User: The target is a NIPSNAP domain-containing protein from a Gemmatimonadota bacterium.

Target sequence: MMFRIRRYQVVPSKTEAFNDFFLTRLFPVQKRYGARLVGRFQTDDGLQIMAVWVYRSFDHYREVQSLVAEDADSIAAQEYRRQELDPLFTETDESFMTSTVPMALTELSHLEA

Starting antibody Fv, numbered sequentially along each chain: VH: DVQLQESGPSLVKPSQTLSLTCSVTGDSSTNDDMSWIRKFPGNRLEYMGYVDYDGAKYYNPSLKSRISITRDTSKNQYYLDLNSVTTEDTATYYCANDFLFYWGQGTLVTVSA VL: DIVLTQSPATLSVTPGNSVSLSCRASQSVESTLHWYQQKSHESPRLLIKFASKLESGIPSRFSGSGSGTDFTLSINSVETEDFGMYFCQQSNMRPFTFGGGTKLEIK

Computed backbone of the complex, before any changes:
């Protein structure tokens, strides 16, 4: 398993627009081709966002992104972003990581009980 | 139908900064990750780095702090800056999209006194 | 860095004959290996992506096989337009790397 971590410094006042764009335009296309979202988080002020995706391997990630790059909804979404939303970010970062623990040790559901 | 074209000086003096532009024409050009790759005399290819669709960057550790890759989405342009060049940086420089496998025509840059 | 070793360095062939080009990785790249052709004064052209997937518009006489560390590009019945440089590229681990190339030339 390989994790893809994306971090964004969001332009002030653009957090809600970016979150809506992600949920309505980006996430459905990524899911269509097999990217799995572990979680997407923001700081209290909303100015920093982190998304964690998981793939079977780096090969799987590369194949998924090649399919996304050709997808008509993805192309339209990026055109919409460029015309209507940008600038969204002042800085963006990406890392690829592996888990240091078995995933069975992750117990998010226990926090609700 | 995306086309990539590199431009910039063909001759740069040692210790200066090599600056190249990749111009993109055709559909969905602002949607693309853009990589820089160079081919040395003798046919050795080196992957230099990329900037992705959100502005996240990766640089080959062999180039460390000498390299900067940036973009201007309003102009559909991507830029390579390589600082403190030596004659060992003489190469043909290409921009390329790794997920759609497109390459530009390449531009020869000679570094000499 | 993952080293890709291509062999042979030069391959002389009479048109009509078939050839195989080798690319060996210093560690597993799974299936994330791509084959390019580059003729003099031209940009690289993708032939095969992800080890075995023929790119649209590439003649079916080209095929790719292998996974892990050993990969082969095969050209059935070489045509005169096939002469030039061939190189492999891995994109399984950053930095992505290229093989040293195989020159396919007329015998």
């Amino acid at each position: 398993m390989m994790f893809r971590i994306r971090r964004y410094q969001v332009v002030p006042s653009k957090t809600e627009a970016f979150n809506d764009f992600f949920l309505t335009r980006l996430f459905p296309v990524q899911k269509r081709y097999g990217a799995r979202l572990v979680g997407r988080f923001q700081t209290d002020d909303g100015l920093q966002i982190m998304a964690v995706w998981v793939y079977r391997s780096f090969d799987h990630y590369r194949e998924v992104q090649s399919l996304v790059a050709e997808d008509a909804d993805s192309i339209a979404a990026q055109e919409y972003r460029r015309q209507e939303l940008d600038p969204l970010f002042t800085e963006t970062d990406e890392s690829f990581m592996t888990s240091t623990v078995p995933m069975a040790l992750t117990e998010l559901s226990h926090l609700e009980a | 139908d995306v086309q990539l074209q590199e431009s910039g000086p063909s001759l740069v003096k040692p210790s200066q900064t090599l600056s190249l532009t990749c111009s993109v024409t055709g559909d969905s050009s602002t949607n693309d990750d853009m990589s820089w790759i160079r081919k040395f005399p003798g046919n050795r290819l080196e992957y230099m780095g990329y900037v992705d669709y959100d502005g996240a960057k990766y640089y080959n550790p062999s180039l460390k702090s000498r390299i900067s890759i940036t973009r201007d989405t309003s102009k559909n342009q991507y830029y390579l800056d390589l600082n403190s060049v030596t004659t060992e940086d003489t190469a043909t420089y290409y921009c390329a999209n790794d997920f759609l496998f497109y390459w530009g025509q390449g531009t020869l840059v000679t570094v000499s006194a | 860095d993952i080293v890709l070793t291509q062999s042979p360095a030069t391959l002389s062939v009479t048109p009509g004959n078939s050839v195989s080009l080798s690319c060996r990785a210093s560690q597993s790249v799974e299936s994330t290996l791509h084959w390019y052709q580059q003729k003099s004064h031209e940009s690289p052209r993708l032939l095969i992506k992800f080890a075995s997937k023929l790119e649209s518009g590439i003649p079916s006489r080209f095929s790719g096989s292998g996974s892990g560390t050993d990969f082969t590009l095969s050209i059935n019945s070489v045509e005169t337009e096939d002469f030039g440089m061939y190189f492999c590229q891995q994109s399984n681990m950053r930095p992505f790397t290229f093989g040293g190339g195989t020159k396919l030339e007329i015998k």

Advisor: All structures and effects here are computed predictions, and none is confirmed by experiment.

User: What does heavy Phe99→Asn do?

Advisor: Computed binding goes down sharply. In CDR-H3, Phe99 lies against target Arg62, Gln65 and Ser66 and makes a backbone hydrogen bond to Ser66. Asn hydrogen-bonds to Arg62 but loses the other residues, and CDR-H2 loses backbone bonds too. A small polar group probably cannot cover this helix as the ring does.

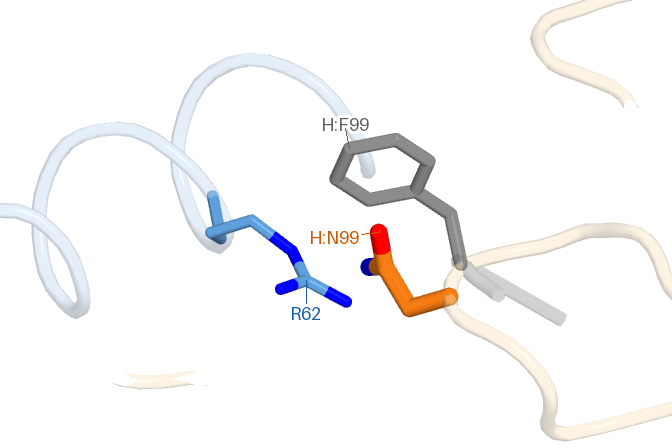
Heavy Phe99→Asn beside target Arg62, with the old binder laid onto the new pose (old side chain gray, new orange, target blue). Each close-up shows one of several predicted models, with close polar atoms joined by dashes; some don't hold up in repeat predictions, and the text doesn't count them.

User: And heavy Asp52→Glu/Phe101→Tyr?

Advisor: The pair lowers computed binding. Glu52 in CDR-H2 keeps the salt bridge to target Arg6 and adds Arg4, while Tyr101 in CDR-H3 gains a hydrogen bond to target Glu70. However, heavy Tyr53 and Asp54 lose their bonds to target Arg81, which may outweigh the gains.

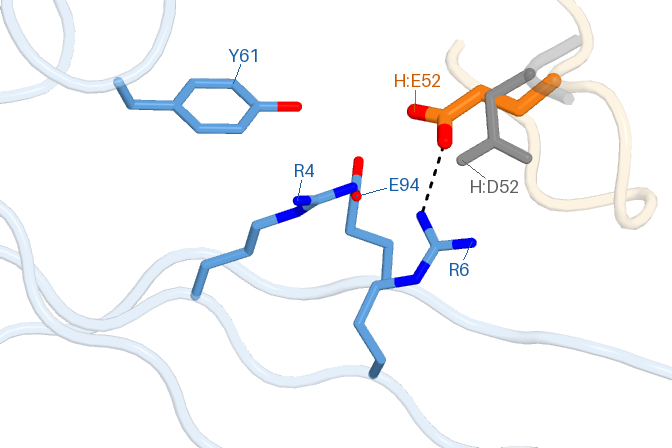
Heavy Asp52→Glu with target Arg4, Arg6, Tyr61 and Glu94.

User: What about heavy Leu100→His/light Arg94→Lys?

Advisor: Computed binding falls steeply. In the parent sequence, Leu100 rests on target Ala69 and Glu70, and Arg94 in CDR-L3 on target Phe58 and Phe96. This design has no reliable pose, so contacts cannot explain the loss.

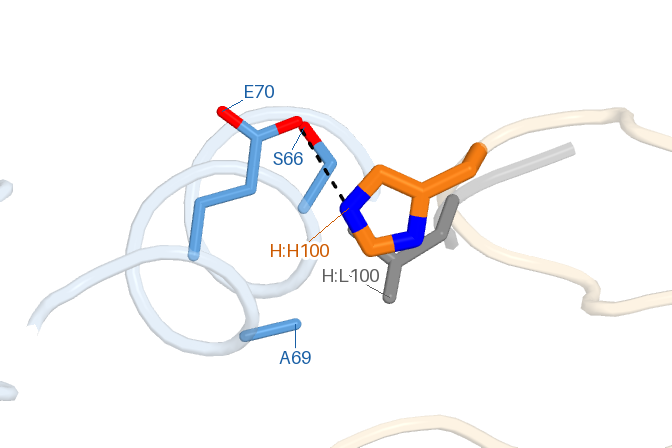
Heavy Leu100→His with target Ser66, Ala69 and Glu70.

User: How does heavy Phe99→Gln/light Phe50→Asn fare?

Advisor: Computed binding goes far down. Both rings normally touch target Arg62, with Phe50 in CDR-L2 also meeting target Glu63. Swapping them for amides plausibly removes important packing, but the placement is too uncertain to describe new contacts.

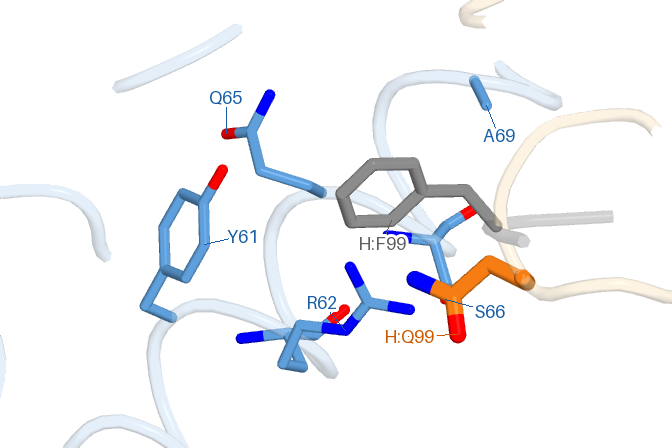
Heavy Phe99→Gln laid onto the earlier design's pose, with target Tyr61, Arg62, Gln65, Ser66 and Ala69.

User: Next is heavy Asn31→Ser/Leu100→Arg.

Advisor: Computed binding goes up, and this becomes the parent sequence. Arg100 keeps leucine's contact with target Ala69 and forms a salt bridge with Glu70. In CDR-H1, Ser31 only grazes target Gln78, where Asn was packed. The charge pairing is a plausible cause, though the mutations are not separated.

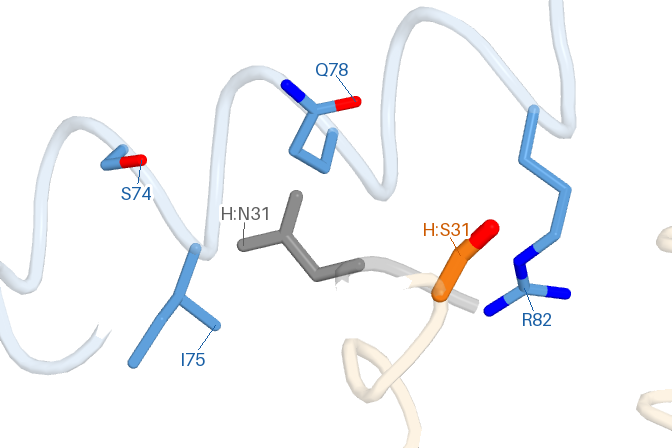
Heavy Asn31→Ser with target Ser74, Ile75, Gln78 and Arg82.

User: What happens with heavy Arg100→His?

Advisor: It takes computed binding down. His still touches target Ala69 and hydrogen-bonds to its backbone, but loses the salt bridge to Glu70, which light Lys49 picks up. A long, positive side chain seems to suit this spot better than a shorter, mostly neutral ring.

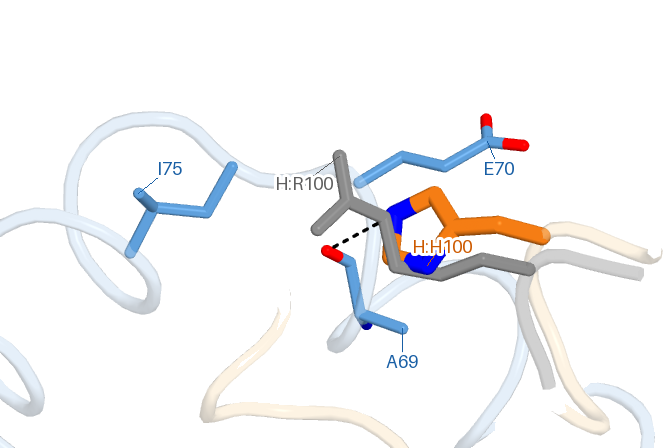
Heavy Arg100→His with target Ala69, Glu70 and Ile75.

User: And light Ser31→His/Thr32→Ser?

Advisor: Computed binding rises, so both CDR-L1 mutations join the parent sequence. His31 keeps a backbone hydrogen bond to target Asp59. Ser32 gives up threonine's packing against target Asp59 and Arg62 but now bonds to Asp59 through its backbone as well as its side chain, perhaps seating the loop better. Light Lys49 also pairs with target Glu70.

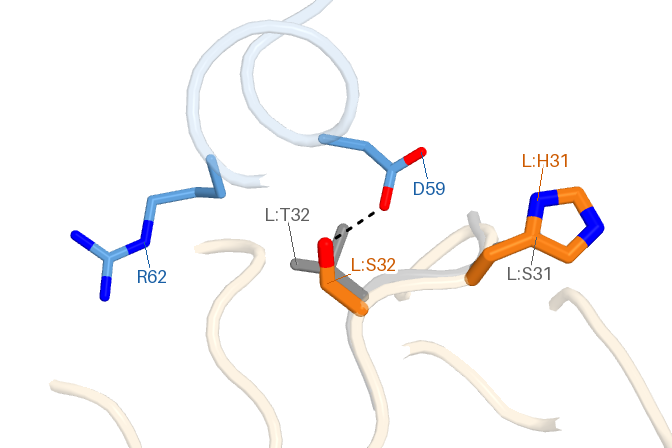
Light Ser31→His/Thr32→Ser with target Asp59 and Arg62.

User: What comes of heavy Tyr53→Phe/light Phe96→Asn?

Advisor: Computed binding is essentially unchanged, and the parent sequence stays. Phe53 loses the hydroxyl's bond to the target Gln78 backbone but still lies against Gln78 and Arg81, adding Arg82. Asn96 in CDR-L3 abandons the ring's packing on target Phe58 and Arg62. New contacts, including heavy Phe99 against target Tyr61, may compensate.

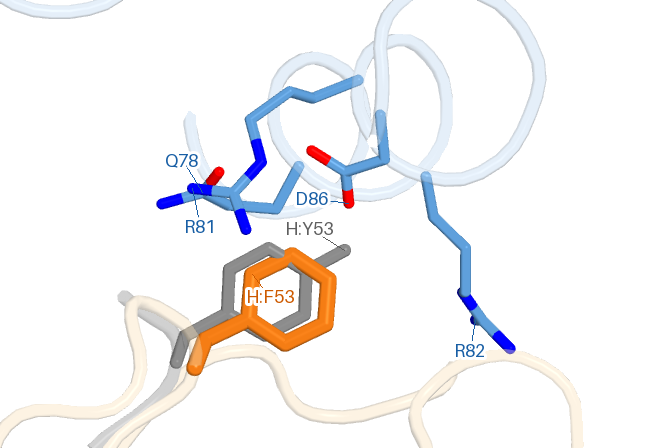
Heavy Tyr53→Phe with target Gln78, Arg81, Arg82 and Asp86.

User: How about heavy Tyr53→Gln/light Phe50→Ile?

Advisor: There is a large drop in computed binding. Gln53 barely reaches target Gln78, and Ile50 loses the ring's contacts with target Arg62, Glu63 and Ser66. Heavy Asp54 also comes away from target Tyr8. Both chains lose contact, so either mutation could be responsible.

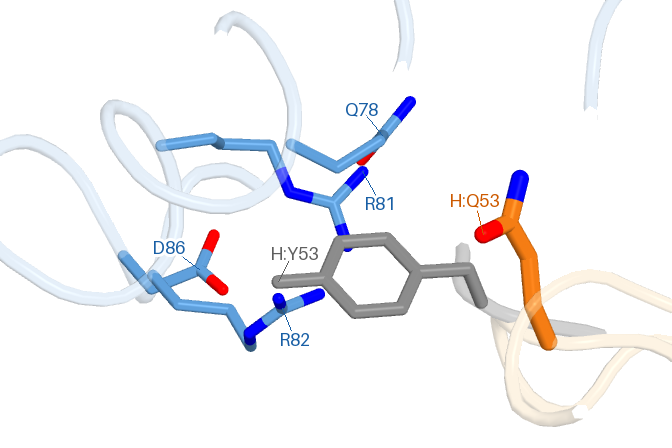
Heavy Tyr53→Gln with target Gln78, Arg81, Arg82 and Asp86.

User: What does heavy Gly55→Tyr/light Phe50→Lys do?

Advisor: Computed binding goes down a long way. Tyr55 in CDR-H2 adds bulk yet only brushes target Asp86 and Thr92, and heavy Tyr53 loses its packing. Lys50 trades the ring's contacts for salt bridges to target Asp59 and Glu63. Charge may be a poor substitute for that flat surface, though Tyr55 could share the blame.

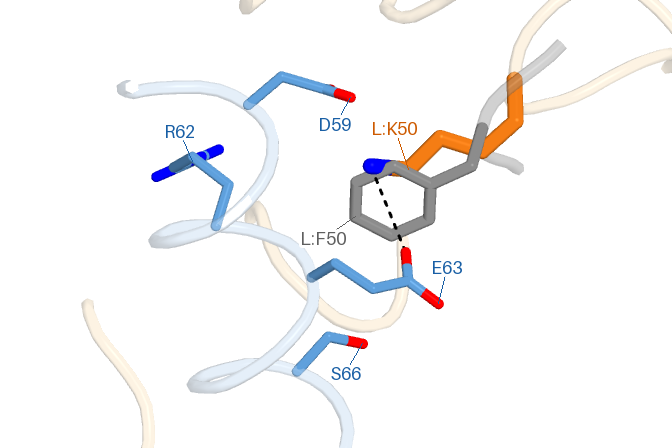
Light Phe50→Lys with target Asp59, Arg62, Glu63 and Ser66.

User: And heavy Asp54→Tyr/Phe99→Leu?

Advisor: This design sends computed binding down. Asp54 bridges target Arg6 and Arg81 and hydrogen-bonds to Tyr8. Tyr54 packs widely, including against target Tyr8, Leu26 and Phe89, but cannot form those salt bridges. Leu99 holds target Gln65 and Ser66 but loses Arg62. The added packing apparently fails to offset these losses.

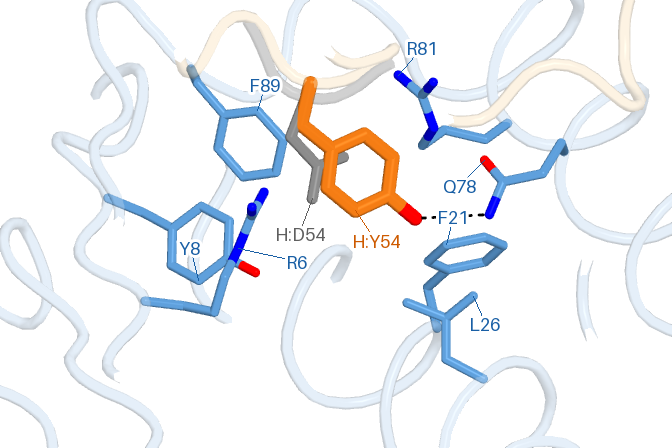
Heavy Asp54→Tyr with target Arg6, Tyr8, Phe21, Leu26, Gln78, Arg81 and Phe89.

User: What about light Ser91→Arg?

Advisor: Computed binding drops heavily. Ser91 in CDR-L3 sits at the edge of contact with target Phe58 and Arg62, and Arg gains nothing there. Farther off, heavy Ser31, Tyr53 and Asp54 lose contacts. A bulky positive group near target Arg62 may shift the whole antibody.

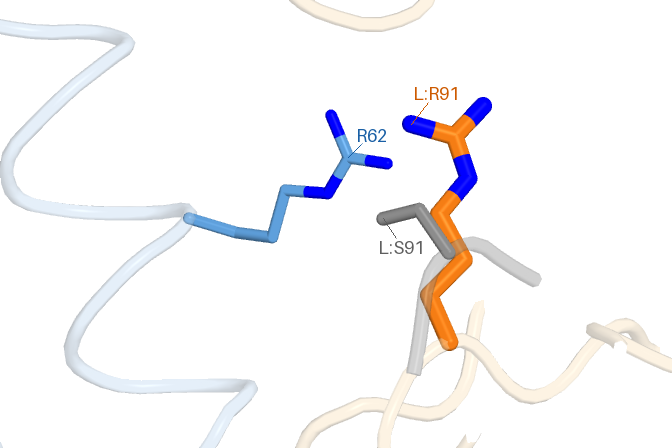
Light Ser91→Arg with target Arg62.

User: How does heavy Asp52→Tyr/Ala56→Ser turn out?

Advisor: Down goes computed binding. Tyr52 exchanges the salt bridge to target Arg6 for a hydrogen bond to Arg62. Ser56 touches target Glu94, where Ala lay against Thr92 and Asp93. Heavy Asp54 leaves target Tyr8 and reaches Arg4, suggesting that CDR-H2 slips along the target's strands.

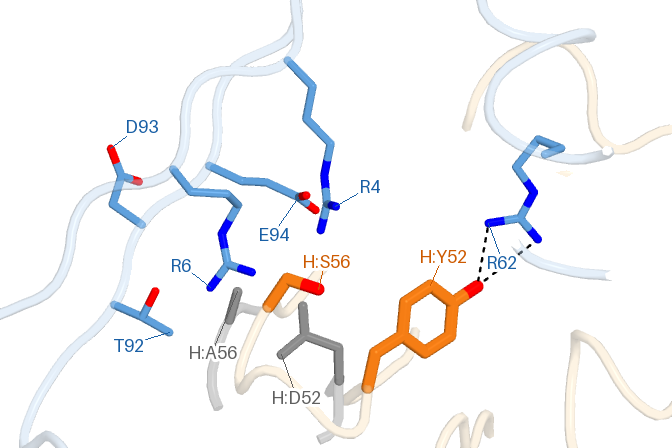
Heavy Asp52→Tyr/Ala56→Ser with target Arg4, Arg6, Arg62, Thr92, Asp93 and Glu94.

User: And heavy Ser31→Asp/light Phe96→His?

Advisor: Computed binding declines. Asp31 replaces packing on target Gln78 with a salt bridge to Arg81, but it also approaches the like-charged target Asp86. His96 loses target Phe58 and hardly meets Arg62. Since the design with light Asn96 holds level, repulsion at Asp31 may matter more than the lost phenyl ring.

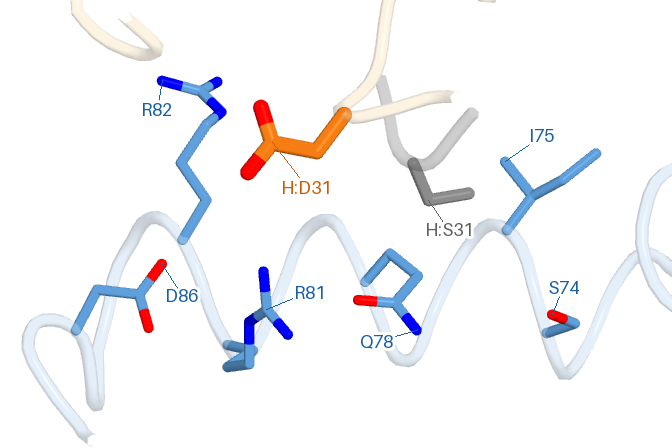
Heavy Ser31→Asp with target Ser74, Ile75, Gln78, Arg81, Arg82 and Asp86.

User: What does heavy Tyr53→Glu do?

Advisor: Computed binding goes up, making this the parent sequence. Glu53 keeps the backbone hydrogen bond to target Arg81 while shedding the ring's other contacts. Heavy Ser31 now hydrogen-bonds to target Gln78, and heavy Arg71 no longer sits close to the like-charged target Arg81. Negative charge may suit the nearby target arginines, although Glu53 forms no salt bridge with them.

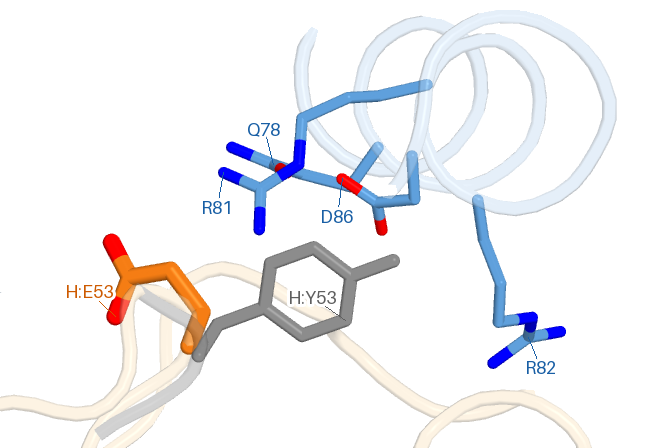
Heavy Tyr53→Glu with target Gln78, Arg81, Arg82 and Asp86.

User: Which design is best overall?

Advisor: That last one, with heavy Asn31→Ser/Tyr53→Glu/Leu100→Arg and light Ser31→His/Thr32→Ser. Its computed binding is far above the start, and its interface is confidently predicted.

Final sequence: VH: DVQLQESGPSLVKPSQTLSLTCSVTGDSSTSDDMSWIRKFPGNRLEYMGYVDEDGAKYYNPSLKSRISITRDTSKNQYYLDLNSVTTEDTATYYCANDFRFYWGQGTLVTVSA VL: DIVLTQSPATLSVTPGNSVSLSCRASQSVEHSLHWYQQKSHESPRLLIKFASKLESGIPSRFSGSGSGTDFTLSINSVETEDFGMYFCQQSNMRPFTFGGGTKLEIK

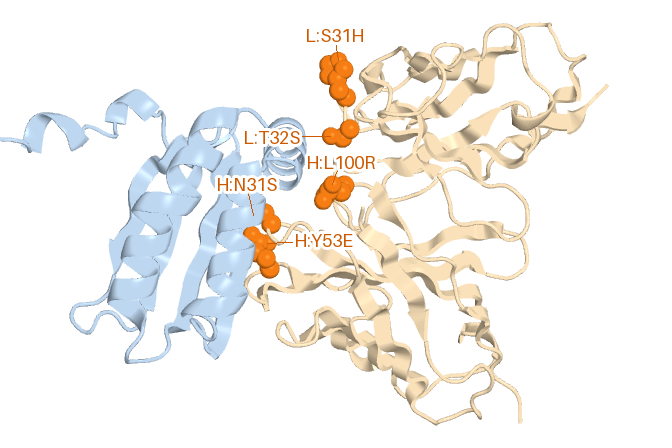
The final complex, with the target pale blue, the binder pale orange and side chains that differ from the start as orange spheres.

User: What does this target want from a binder?

Advisor: The predictions favor an acidic heavy CDR-H2 facing target Arg6 and Arg81, with Asp52, Glu53 and Asp54, the last also bonding to target Tyr8.

Along the target helix bearing Arg62 and Ser66, they favor phenylalanine at heavy 99 and light 50, though light 50 is only changed alongside other mutations. Heavy Asp33 and Asp98 pair with target Arg62, while light Lys53 and Lys49 meet target Glu63 and Glu70. Arginine is preferred at heavy 100, even though it retains only its contact with target Ala69 in the final design. Small polar serines suit heavy 31, by target Gln78, and light 32, which joins light His31 in bonding to target Asp59.

The predictions argue against arginine at light 91, small polar groups at heavy 99 and, less certainly, tyrosine at heavy 52, 54 or 55 and an acid at heavy 31. A new salt bridge is no guarantee of higher computed binding when existing contacts are lost along with it.